User: A histidine, flanked by serine and arginine, sits on a strand of my target, a beta/gamma crystallin 'Greek key' domain-containing protein from Pezizomycotina. How do mutations affect a nanobody against this site?

Target: MKITLFAVTLLASLGSAREFVLFDDANYNGASHREIRNTDGACWNLNGKGDRASSVGGDGGCTTFFRERDCRGSSWQQRGSAPTVPGFLNDHIWSFRNQC

Starting nanobody: QVQLQESGGGLVQAGGSLRLSCAASGFTGSFDQMGWYRQAPGKEREFVAAIYSDGGTVYADSVKGRFTISRDNAKNTVYLQMNSLKPEDTAVYYCAADLFRRGRNTEYWGQGTQVTVSS

Expert: The structures and binding effects described here may be plausible, but they are computed, not measured. Each round mutates the nanobody and compares it with the working design, the best so far. Numbering is sequential along each chain and follows no antibody scheme.

User: The first mutation is p.Asn105Thr, in CDR3. What happens?

Expert: The starting nanobody has no reliable placement, so Asn105 has no assignable partners. The variant ranks far better and becomes the working design. Thr105 hydrogen-bonds to target His33 and rests against it, probably because threonine offers both a hydroxyl and a methyl close to the backbone.

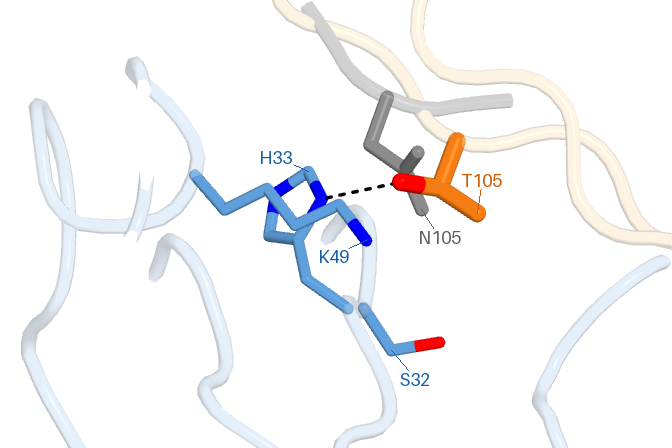
The p.Asn105Thr site, with the old side chain gray, the new one orange, and target Ser32, His33 and Lys49 blue. Dashes in these pictures mark polar contacts in a single prediction; the text follows the consensus of the predictions, so the two can differ.

User: What about p.Glu107Leu, also in CDR3?

Expert: Glu107 forms a salt bridge with target Arg34. With leucine the modelled interaction gets weaker, so glutamate stays. Leu107 only grazes Arg34, and the nanobody shifts. Its Asp32 gains a salt bridge to target Lys49, but its Tyr52, Asp54 and Phe100 lose contacts with target Ile36, Arg37 and His33, respectively. Losing the charge pair plausibly starts this rearrangement.

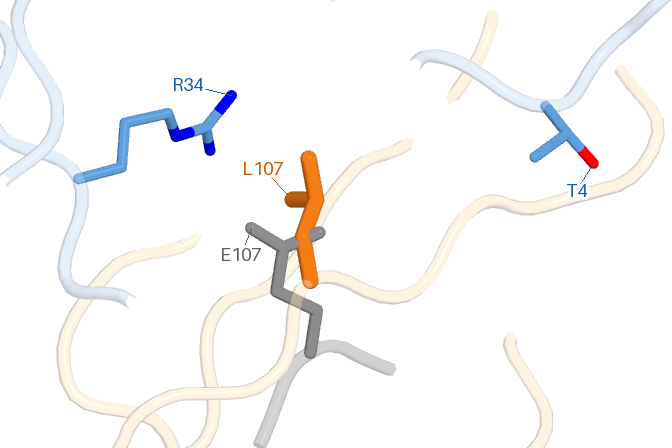
The p.Glu107Leu site with target Thr4 and Arg34.

User: And p.Phe100Met, in the same loop?

Expert: Phe100 lies against target His33, Gly48 and Lys49. The variant is predicted to bind far worse and cannot be placed with confidence. Flexible methionine may be a poor substitute for a flat, rigid ring.

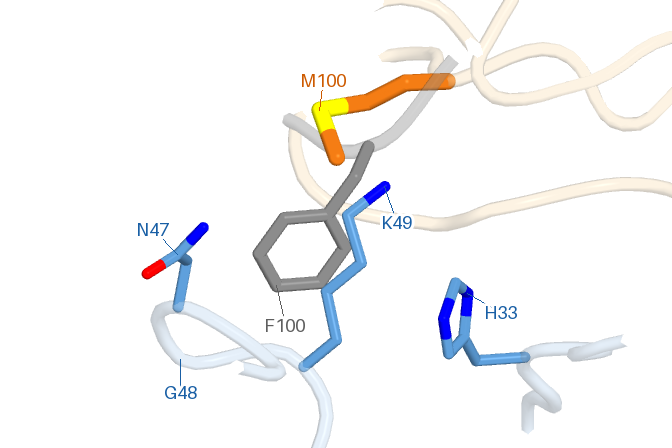
Target His33, Asn47, Gly48 and Lys49 around p.Phe100Met.

User: How does p.Tyr52Glu fare in CDR2?

Expert: Tyr52 hydrogen-bonds to target Glu35 and the Ile36 backbone, and leans on Ile36 and Arg37. Glutamate ranks far worse, leaving no dependable pose. It removes the ring and may put a negative charge near Glu35.

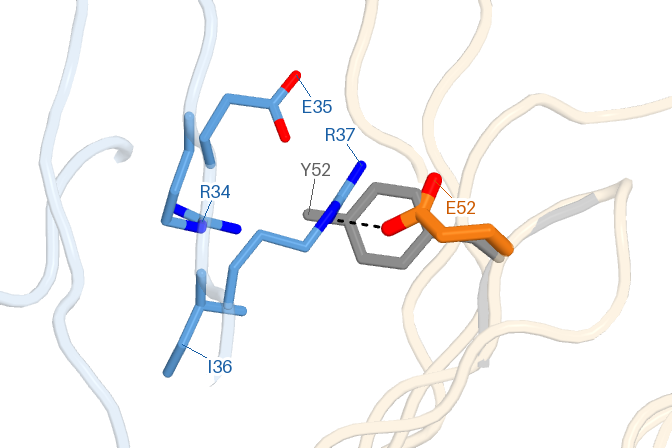
The p.Tyr52Glu site with target Arg34, Glu35, Ile36 and Arg37.

User: What about the opposite charge, p.Tyr52Arg?

Expert: This replaces the same tyrosine along target Glu35 to Arg37. The result is a far poorer predicted binder, with uncertain placement. Since both charges fare badly, the missing tyrosine is a likelier cause than charge alone.

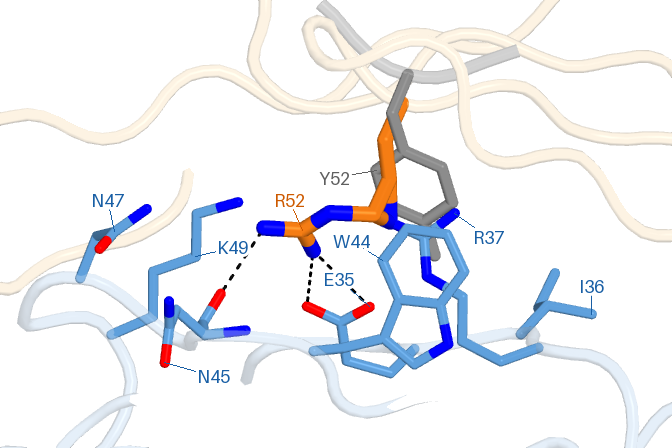
The p.Tyr52Arg site with target residues including Glu35, Arg37 and Trp44.

User: Back in CDR3, what does p.Phe100Tyr do?

Expert: It adds a hydroxyl to the ring that meets target His33, Gly48 and Lys49. The modelled interaction gets much weaker, and no convincing pose emerges. Perhaps the hydroxyl lacks room or a hydrogen-bond partner.

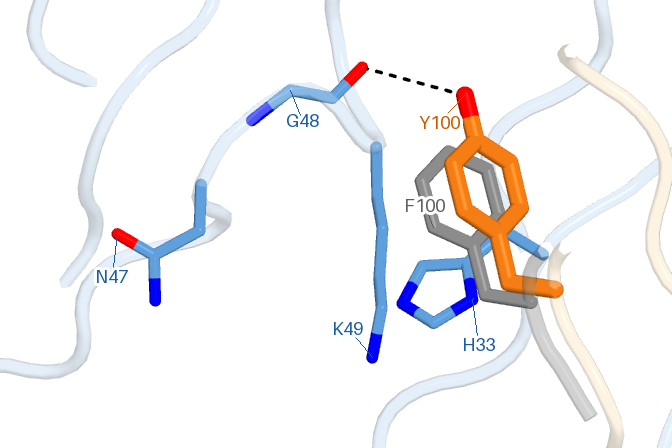
Target His33, Asn47, Gly48 and Lys49 around p.Phe100Tyr.

User: And p.Tyr52Thr?

Expert: Tyr52 supplies both hydrogen bonds and packing along the target strand from Glu35 to Arg37. Threonine ranks far worse, with no trustworthy contacts. It keeps a hydroxyl but probably cannot match tyrosine's reach or surface.

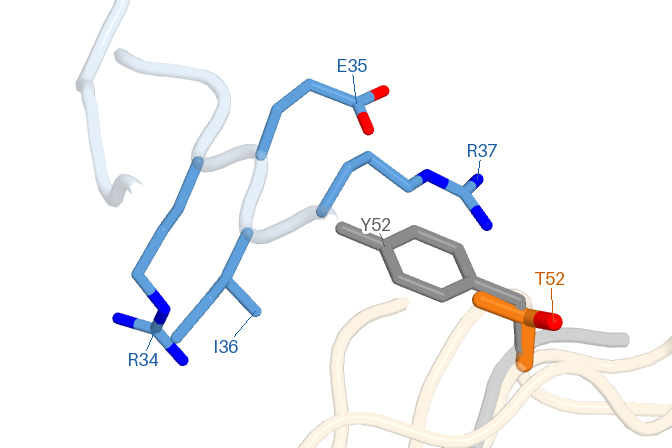
The p.Tyr52Thr site with target Arg34, Glu35, Ile36 and Arg37.

User: What follows from p.Thr105Gln?

Expert: Thr105 touches and hydrogen-bonds to target His33. With glutamine, the nanobody is predicted to bind far worse, and its position becomes unclear. Both amides, asparagine and glutamine, can hydrogen-bond, so threonine's compact, branched shape seems to matter.

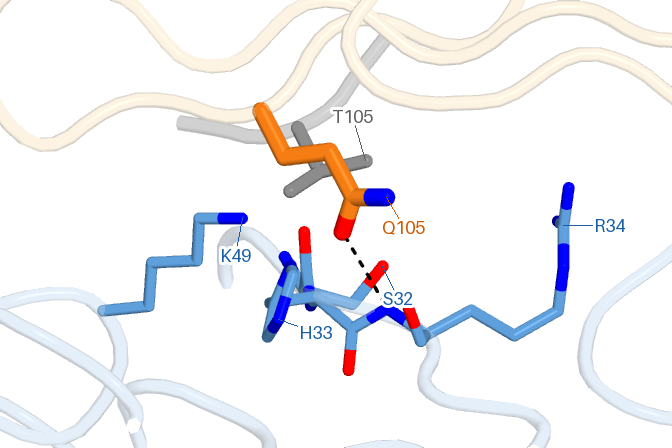
The p.Thr105Gln site with target Ser32, His33, Arg34 and Lys49.

User: How about p.Phe100Leu?

Expert: Leucine replaces the ring resting on target His33, Gly48 and Lys49. It makes a much poorer predicted binder, without a settled pose. Hydrophobicity alone appears insufficient here.

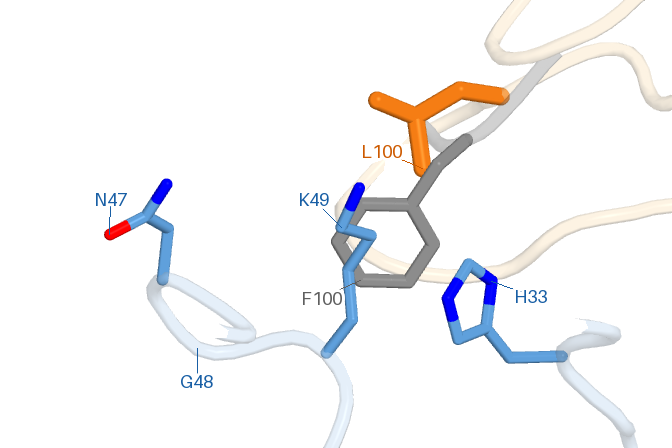
Target His33, Asn47, Gly48 and Lys49 around p.Phe100Leu.

User: And a larger aromatic, p.Phe100Trp?

Expert: The comparison is again with phenylalanine against target His33, Gly48 and Lys49. Tryptophan ranks far worse. It still lies on Gly48 and Lys49 but no longer on His33, and its bulkier double ring may fit the patch awkwardly.

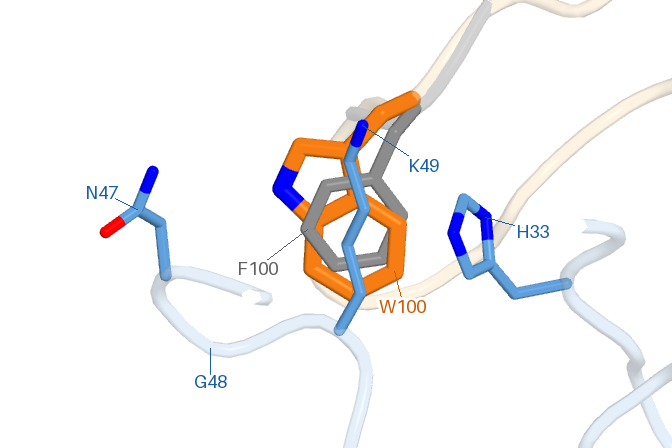
Target His33, Asn47, Gly48 and Lys49 around p.Phe100Trp.

User: What does p.Val58Thr do in CDR2?

Expert: Val58 nestles against target Ile36 and Arg37. The modelled interaction gets far weaker, and the placement is unreliable. Threonine has nearly valine's shape, which suggests that swapping a methyl for a hydroxyl spoils a nonpolar contact.

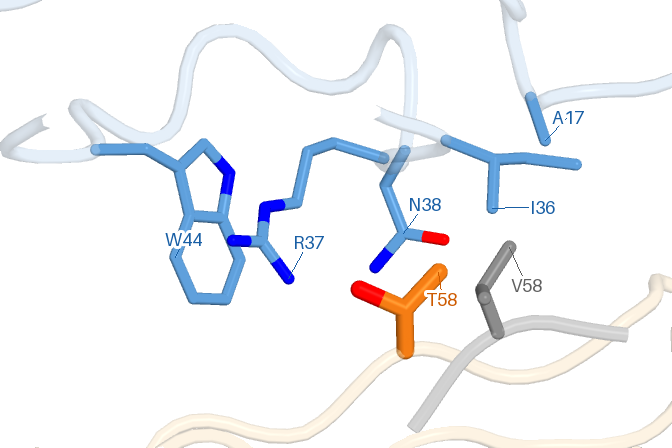
The p.Val58Thr site with target residues including Ile36, Arg37 and Trp44.

User: What about a small side chain, p.Phe100Ser?

Expert: This removes the ring that covers target His33, Gly48 and Lys49. The variant is predicted to bind much worse and has no credible pose. Serine probably offers too little packing surface. The working design still carries only p.Asn105Thr.

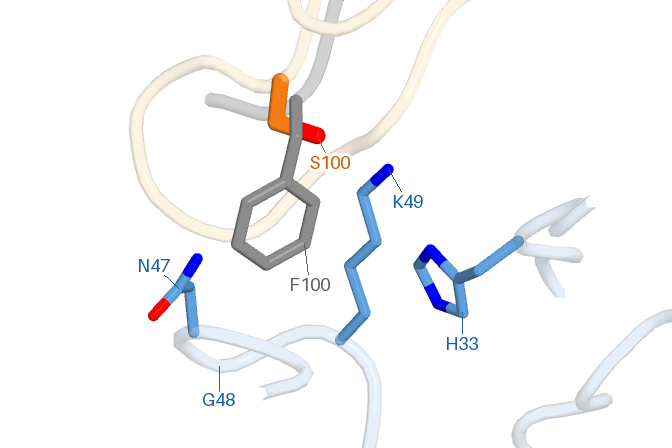
The p.Phe100Ser variant laid onto the earlier design's pose, with target His33, Asn47, Gly48 and Lys49.

User: How does p.Asp98Asn fare in CDR3?

Expert: Asp98 makes a salt bridge with target Arg34. The neutral amide ranks better and joins the working design. Asn98 only brushes Arg34, while nanobody Asp32 gains a salt bridge to target Lys49 and nanobody Arg104 approaches the like-charged target Arg52. The nanobody also loses Tyr37's hydrogen bond to target Arg34, Tyr52's packing on target Ile36 and Asp54's salt bridge to target Arg37. These contacts do not readily explain the gain.

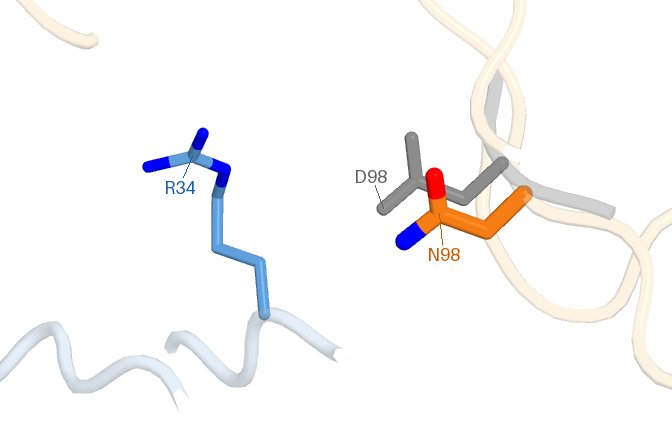
The p.Asp98Asn site with target Arg34.

User: What does p.Tyr52Glu do on this background?

Expert: Tyr52 now rests on target Arg37 and still hydrogen-bonds to Glu35 and the Ile36 backbone. Glutamate again gives a far poorer predicted binder with no clear placement, so the need for tyrosine seems to persist.

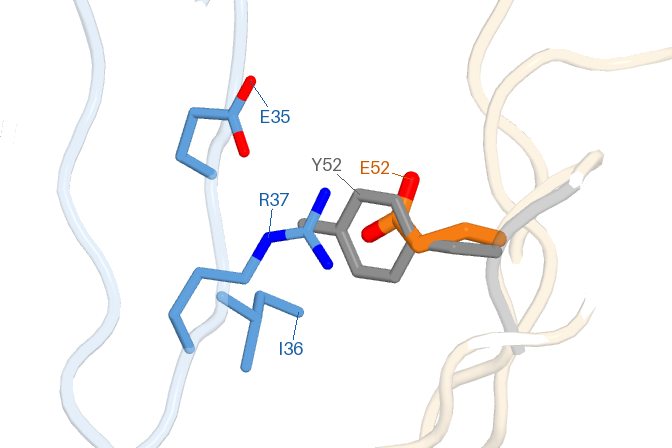
The p.Tyr52Glu site with target Glu35, Ile36 and Arg37.

User: And p.Glu107Leu, with Asn98 present?

Expert: Glu107 still pairs with target Arg34. This time leucine ranks far worse. The nanobody adopts a different pose, with Leu107 against target Asn27 and Tyr28. With position 98 already neutral, removing this acid may leave Arg34 without a charged partner to hold the original arrangement.

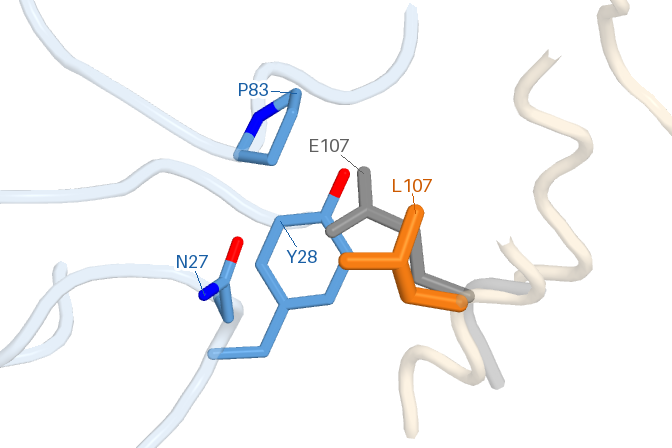
The p.Glu107Leu site, with the old binder laid onto the new pose, and target Asn27, Tyr28 and Pro83.

User: What happens with p.Gly56Asn in CDR2?

Expert: Gly56 has no consistent contact with the target. The modelled interaction gets stronger, and the mutation is kept. Asn56 hydrogen-bonds to target Arg37 and sits against Trp44, so its side chain likely reaches surface that glycine leaves unused.

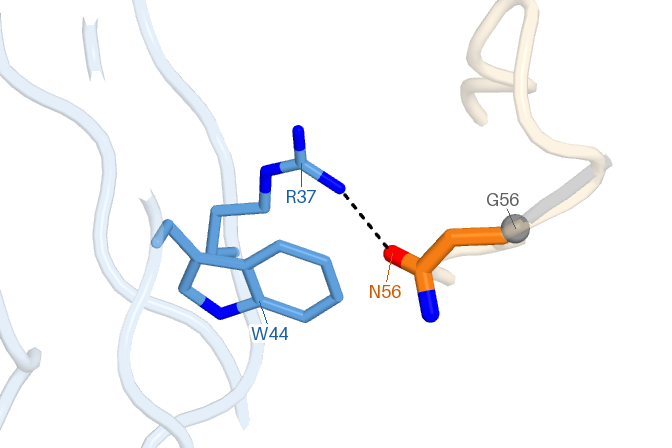
The p.Gly56Asn site with target Arg37 and Trp44.

User: Which design ranks best overall?

Expert: The one combining p.Gly56Asn, p.Asp98Asn and p.Asn105Thr. It ranks far better than the start, though confidence in its predicted interface is moderate.

Its sequence: QVQLQESGGGLVQAGGSLRLSCAASGFTGSFDQMGWYRQAPGKEREFVAAIYSDGNTVYADSVKGRFTISRDNAKNTVYLQMNSLKPEDTAVYYCAANLFRRGRTTEYWGQGTQVTVSS

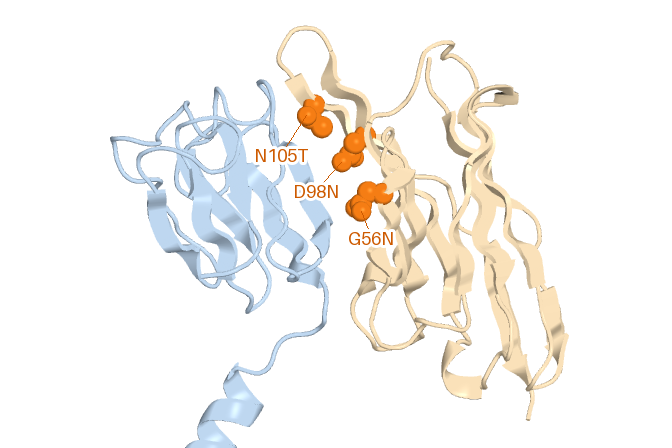
The whole final complex, with the target pale blue, the binder pale orange and side chains that differ from the start as orange spheres.

User: So what does this target want from a binder?

Expert: The predictions favor closely fitted side chains along the target strand from His33 to Arg37. In CDR3, that means compact Thr105 on target His33, acidic Glu107 opposite target Arg34, and Phe100 against target Gly48 and Lys49. Neutral asparagine is preferred to aspartate at 98. In CDR2, they favor Tyr52 for its ring and hydrogen bonds, nonpolar Val58 on target Ile36 and Arg37, and the amide of Asn56 reaching target Arg37 and Trp44.

Other modelled contacts surround these, though no round tests them. Nanobody Asp32 and Arg104 form salt bridges with target Lys49 and Asp24, respectively. From the framework, Tyr37 meets target Glu19, Phe47 meets target Ile36, and Asp61 and Lys64 meet target Ser16.

The predictions argue against charged or short residues at nanobody position 52, amides at 105 and leucine at 107. They also disfavor every replacement tried for Phe100. Even modest changes, such as introducing a hydroxyl at 58 or 100, carry a large predicted cost.